Biochemist: The target is a DUF732 domain-containing protein from an unclassified Mycobacterium.

Target sequence: MFTNRFTKSIAATALAAGTLGLATIVGTGAAQAESVDDSFVTTLAQAGIPQIKPEFEIMAGHAVCQNLDEGTTNPDRVLASFVAKRVFATYEQNRAMIVASMTAYCPQYLPQLHS

Starting minibinder sequence: MDKELEKLQKKFEKLAEKFEKLRKRGGTPFEQIERIFLFLLENGPPSQKLKIYKKFYEFMKEYYKEIEQ

All structures and binding effects discussed here are computed predictions, not measurements.

What does R23M/F30V/I33Y do to the binder?

Structural biologist: It ranks far worse than its parent, the starting design, and the model cannot place it reliably. In the parent, I33 on helix 2 rests against target I52, K53 and F56, while R23 and F30 make no steady contact. Tyrosine may be too bulky there, but the three mutations cannot be separated.

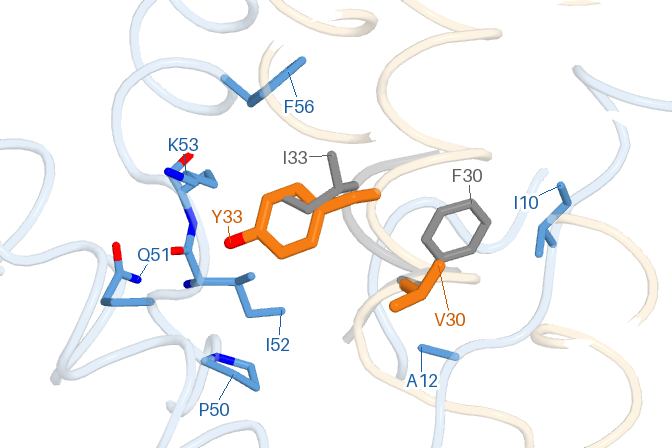
I33Y/F30V overlaid on the parent's pose near target I52, K53 and F56, with old side chains gray, new ones orange and target residues blue. Only one of the repeated predictions is pictured each time, with dashes for its possible hydrogen bonds; the description keeps to bonds found in a majority of the models.

Biochemist: How about E42W/K55F/E62D?

Structural biologist: It is expected to be a much weaker binder, with no dependable placement. The parent's E42 and E62 form salt bridges with target K85 and K53, respectively, and its K55 lies against target F56 and M59. Tryptophan removes one negative charge and aspartate shortens the reach of the other, so both bridges may suffer.

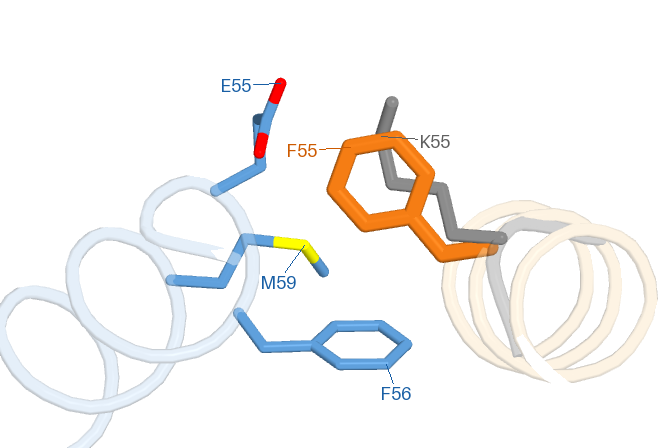
K55F beside target E55, F56 and M59.

Biochemist: And E20Y/F30Q/E31S?

Structural biologist: This mutant is far inferior by the score, and its position is uncertain. None of the replaced residues steadily touches the target, so contacts do not explain the drop. An effect on the binder's own fold is possible.

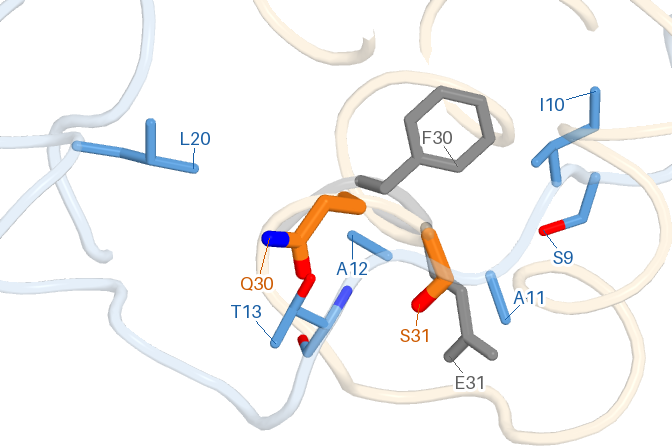
F30Q/E31S overlaid on the parent's pose near target I10, A11 and A12.

Biochemist: What happens with E20M/L22Y/I33R?

Structural biologist: It is predicted to be very harmful, and no clear binding mode emerges. Of these binder positions, only 33 is at the parent's interface. Arginine puts a long, charged side chain where isoleucine meets target I52, K53 and F56. Repulsion from that lysine could contribute, as could the helix 1 mutations.

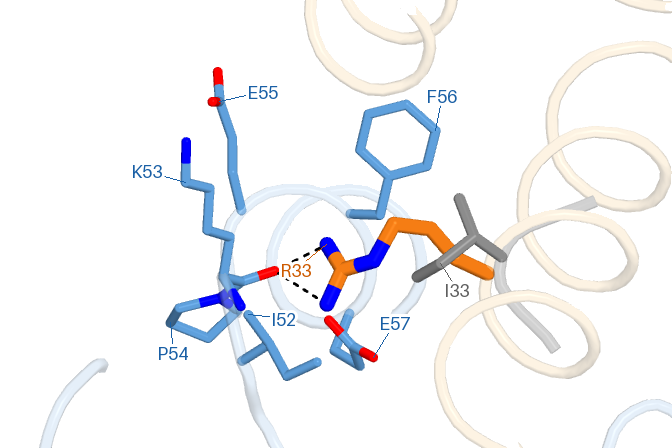
I33R with target I52, K53, F56 and E57.

Biochemist: What about F39W alone?

Structural biologist: It ranks better and becomes the parent. On helix 2, F39 sits against target A60, A63, V64 and F82. Tryptophan keeps those contacts, reaches target V87 and hydrogen-bonds to target S81. Its larger ring, with an NH donor, seems to suit a hydrophobic patch with a polar edge. The binder also shifts, and its Q32 trades a hydrogen bond to the backbone of target P50 for one to that of V87.

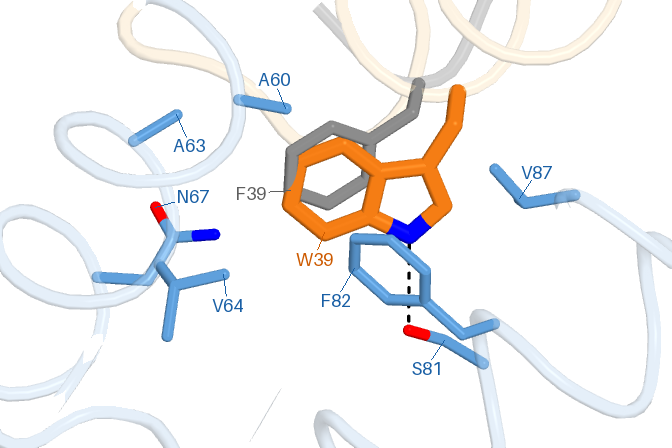
F39W among target A60, A63, V64, S81, F82 and V87.

Biochemist: With W39 in place, how does D2S/I33P/R35Y fare?

Structural biologist: It is much less likely to bind, by the model, which finds no convincing arrangement. The parent's R35 hydrogen-bonds to the backbone of target K85 and R86 and lies along R86 and V87, while its D2 has no steady contact. Tyrosine may not reproduce those bonds, and proline at 33 could distort helix 2.

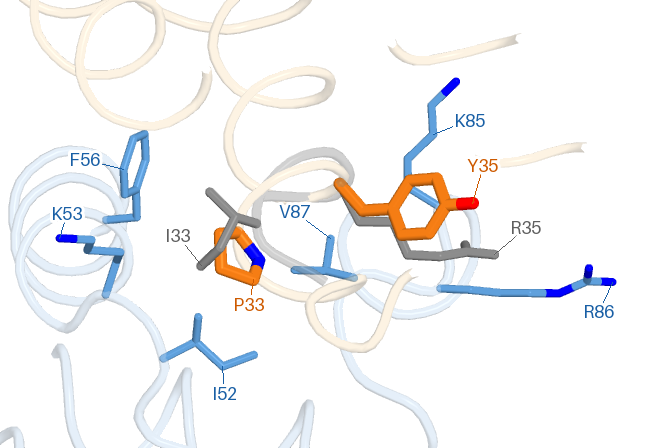
I33P/R35Y overlaid on the parent's pose near target I52, F56, K85 and R86.

Biochemist: And I33P/R35Y/I36A?

Structural biologist: That also ranks far worse and cannot be placed with confidence. Besides repeating the mutations at 33 and 35, it trims binder I36, which contacts target F56 and F88. Alanine would probably cover those rings poorly, though its own cost is not isolated.

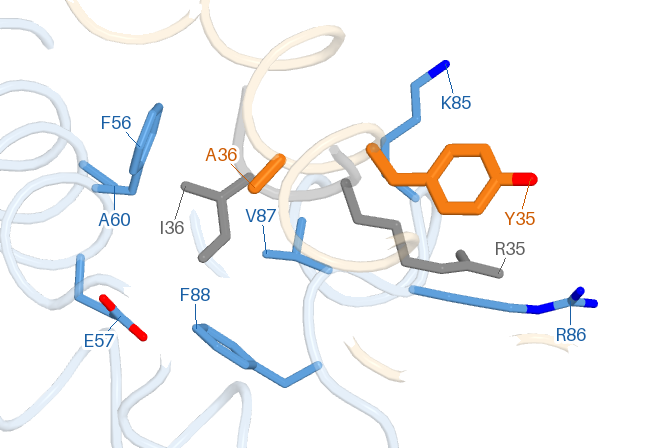
R35Y/I36A overlaid on the parent's pose near target F56, R86 and F88.

Biochemist: What is predicted for R35I/I36Q/F59Y?

Structural biologist: A much weaker binder is expected, with an unresolved pose. Isoleucine cannot supply the side-chain hydrogen bonds of binder R35, and glutamine makes the hydrophobic position 36 polar. On helix 3, F59 gains a hydroxyl where it meets target K53 and F56. Any of these could matter.

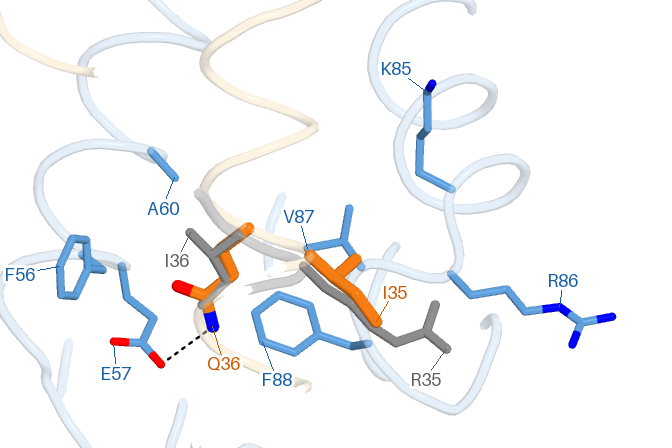
R35I/I36Q with target F56, R86, V87 and F88.

Biochemist: How does R35P/L40M/E62F compare?

Structural biologist: By the score it is far inferior, and it has no trustworthy placement. Proline removes the binder's R35 side chain and may bend helix 2, while phenylalanine cannot keep E62's salt bridge to target K53. Methionine might preserve L40's contacts with target M59 and A60, but this mutant cannot tell us.

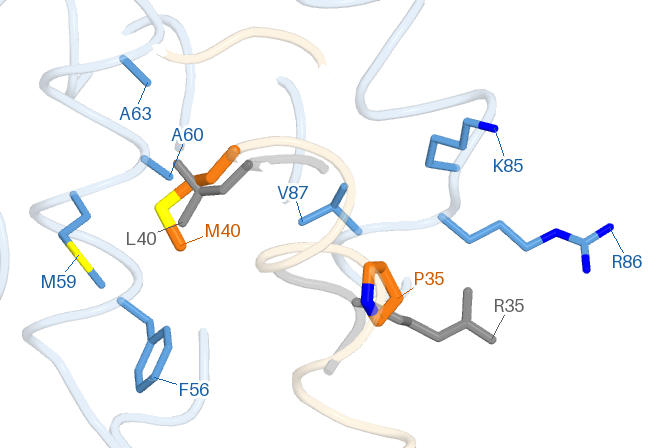
R35P/L40M overlaid on the parent's pose near target M59, A60, K85 and R86.

Biochemist: What does Q9L do?

Structural biologist: It ranks about the same, so the parent stays. The pose shifts, but neither glutamine nor leucine at this helix 1 position has a steady partner on the target.

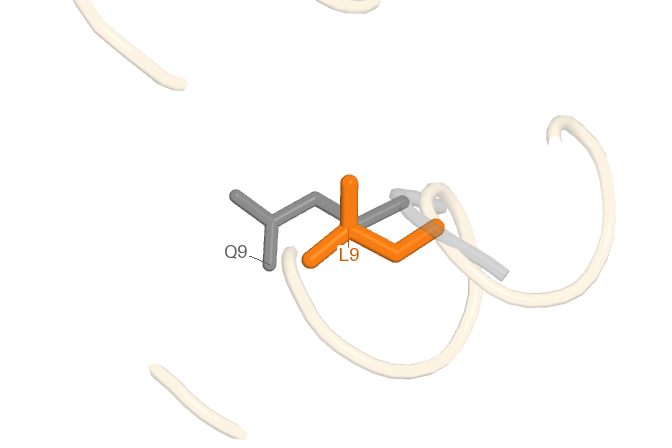
Q9L, with the parent overlaid on the new pose and no target residue close enough to draw.

Biochemist: And I33V?

Structural biologist: It is predicted to be harmless, though no improvement, and is not kept. Valine holds the same contacts with target I52, K53 and F56, and binder K55 gains a salt bridge to target E55. A slightly smaller branched hydrophobic residue apparently suffices.

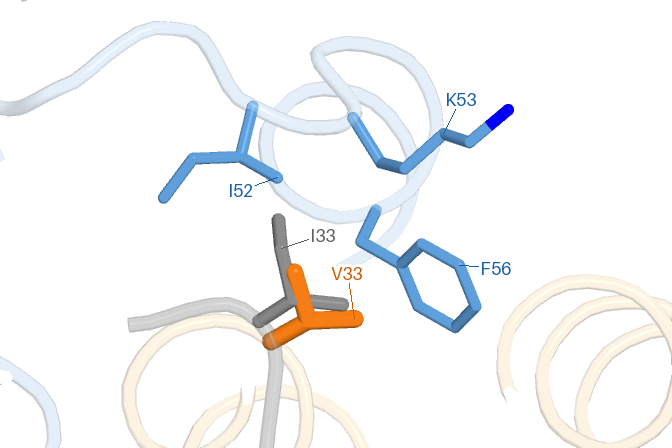
I33V beside target I52, K53 and F56, with the parent overlaid on the new pose.

Biochemist: What about I33D at the same position?

Structural biologist: That is predicted to be very harmful. Aspartate still touches target F56, but loses I52 and K53 and sits near the negative charge of target E57. As the binder shifts, its Q32 also loses target I52, while its own I52 meets target M59. Lost hydrophobic contact and charge repulsion are likely causes, and here position 33 alone is responsible.

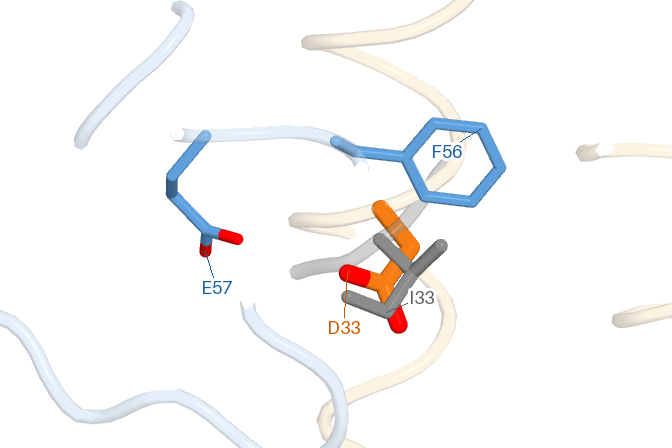
I33D beside target F56 and E57, with the parent overlaid on the new pose.

Biochemist: How does W39N come out?

Structural biologist: By the model, it is far less likely to bind, and its location is unclear. Asparagine can donate a hydrogen bond but is too small to cover target A60, A63, V64, F82 and V87 as tryptophan does. Since phenylalanine also supports a defined interface, a broad aromatic surface seems the main need.

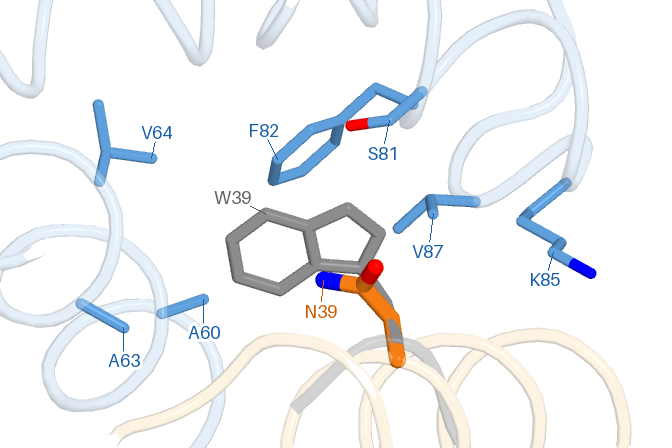
W39N overlaid on the parent's pose near target A63, V64, S81, F82 and V87.

Biochemist: What about Q9L/A16R/G44S?

Structural biologist: It is superior by the score, and all three mutations join F39W in the parent. Binder L9 and R16 make no steady target contact, and loop residue S44 only grazes target A63, as glycine does. Elsewhere, binder Q48 gains a hydrogen bond to target Q66, while binder P45 loses its contact with that residue. Q9L alone is neutral, which points to the other mutations or the combination, but the contacts do not settle the cause.

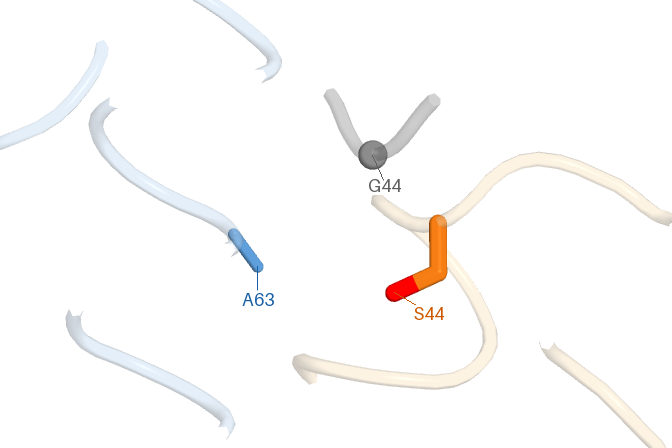
G44S next to target A63.

Biochemist: What does L41T do on that background?

Structural biologist: It ranks level with the parent and is not carried forward. Neither residue at 41 steadily contacts the target. The hydrogen bond from binder Q48 to target Q66 disappears without evident cost, suggesting that it contributes little.

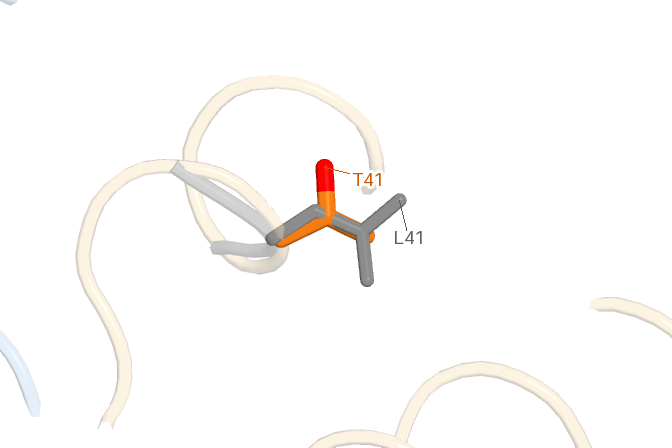
L41T, with no target residue close enough to draw.

Biochemist: And P29E/E66K/E68K?

Structural biologist: This is expected to be a stronger binder, and it becomes the parent. E29 touches target I52 as proline does, and binder positions 66 and 68 have no steady contact before or after. The pose shifts: binder Q32 returns its hydrogen bond from the backbone of target V87 to that of P50, and binder I36 gains contact with target E57. Replacing proline may let helix 2 settle differently, but the charge changes could also matter.

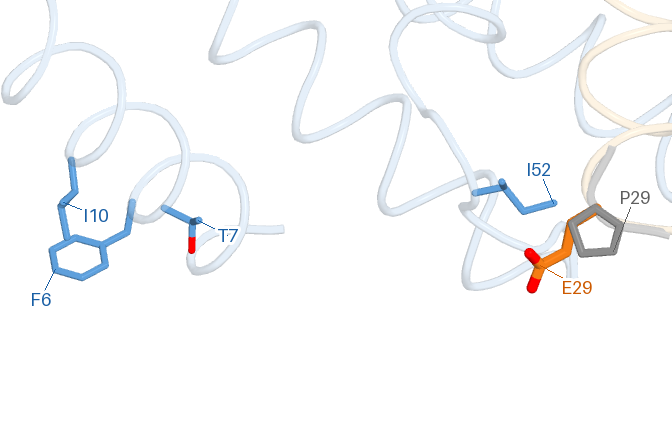
P29E with target I52, F6, T7 and I10.

Biochemist: How does E20K/I33P/R35Y fare?

Structural biologist: It ranks far worse, without a reliable bound arrangement. The parent's E20 has no steady contact, whereas I33 meets target I52, K53 and F56, and R35 now hydrogen-bonds to the backbone of target K85. Every mutant containing I33P/R35Y drops sharply, which implicates the pair without separating its members.

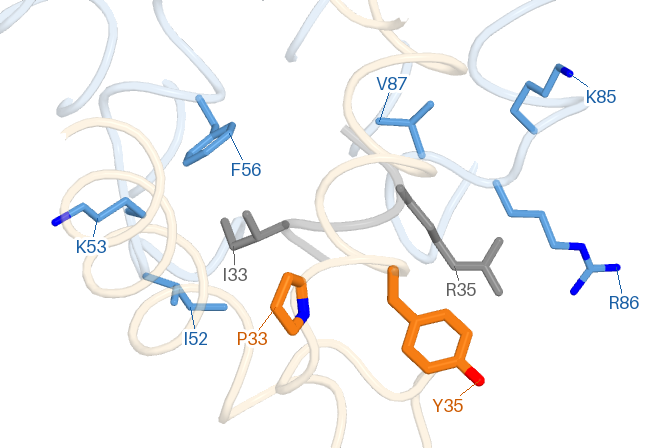
I33P/R35Y overlaid on the parent's pose near target I52, F56, K85 and V87.

Biochemist: What happens with I33G/K51M/F59Y?

Structural biologist: The combination is predicted to be very harmful. Binder M51 makes fuller contact with target M59 than lysine does, and binder Y59 adds target I52 to its contacts with K53 and F56. But G33 only brushes target I52 and F56. In the shifted pose, binder Q32 loses its bond to target P50, and binder I36 loses target E57. Glycine plausibly leaves a gap and loosens the helix, outweighing the added contacts.

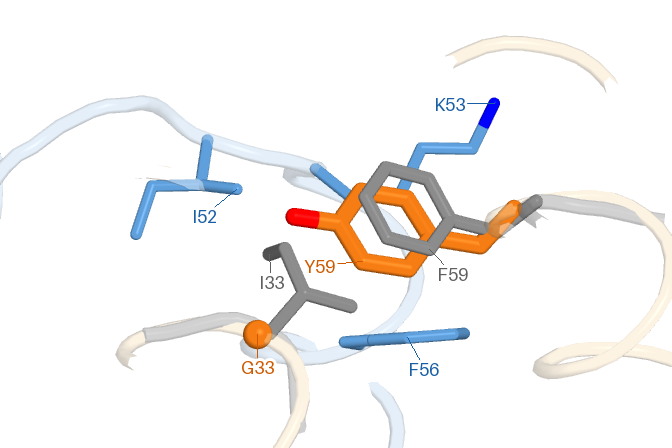
I33G/F59Y beside target I52, K53 and F56.

Biochemist: And I36R/N43H/F56W?

Structural biologist: It is far inferior by the score and adopts a different pose. The parent's I36 contacts target F56, E57 and F88, and its N43 makes a backbone hydrogen bond to target N67. Neither R36 nor H43 holds a steady contact, although binder W56 still meets target F56. A charge at hydrophobic position 36 is a plausible cause, but it is not tested alone.

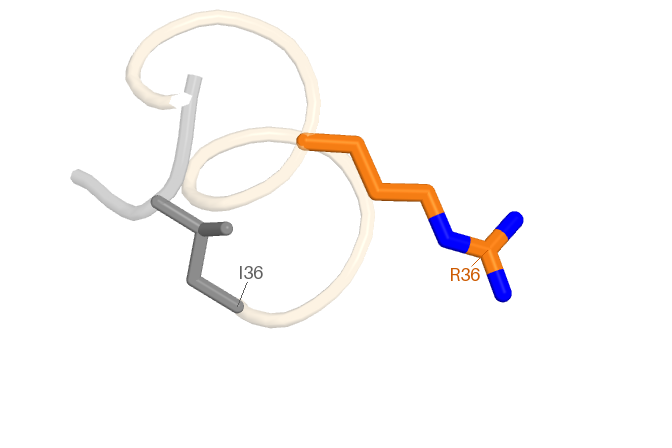
I36R, with the parent overlaid on the new pose and no target residue close enough to draw.

Biochemist: Which design is best overall?

Structural biologist: The one carrying Q9L/A16R/P29E/F39W/G44S/E66K/E68K. It ranks far better than the start, and its interface is predicted with confidence.

Its sequence is: MDKELEKLLKKFEKLREKFEKLRKRGGTEFEQIERIFLWLLENSPPSQKLKIYKKFYEFMKEYYKKIKQ

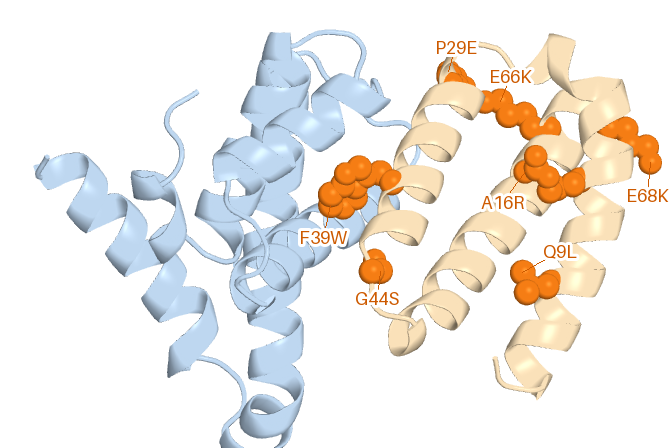
The whole final complex, with the target pale blue, the binder pale orange and side chains that differ from the start as orange spheres.

Biochemist: So what does this target want from a binder?

Structural biologist: The predictions favor a hydrophobic face on helix 2, with the clearest evidence at 39 and 33. Position 39 wants a large aromatic residue, preferably tryptophan, covering target A63, V64, F82 and V87 and hydrogen-bonding to S81. Position 33 wants a compact hydrophobic residue, isoleucine or valine, against target I52, K53 and F56. Binder I36 and L40 extend that face, while K55, F56 and F59 on helix 3 gather around the target's F56.

Polar contacts border this core. Binder Q32 and R35 bond to the target backbone at P50 and K85, binder N43 bonds to target N67, and binder E42 and E62 pair with target K85 and K53. Keeping these looks sensible, though no single mutation tests them.

The predictions disfavor aspartate at 33 and asparagine at 39. From combined mutations, and so less certainly, they also argue against glycine, tyrosine or arginine at 33, proline at 33 or 35, losing R35, and small or polar residues at 36. Positions with little or no target contact deserve care too, since combinations there move the ranking in both directions.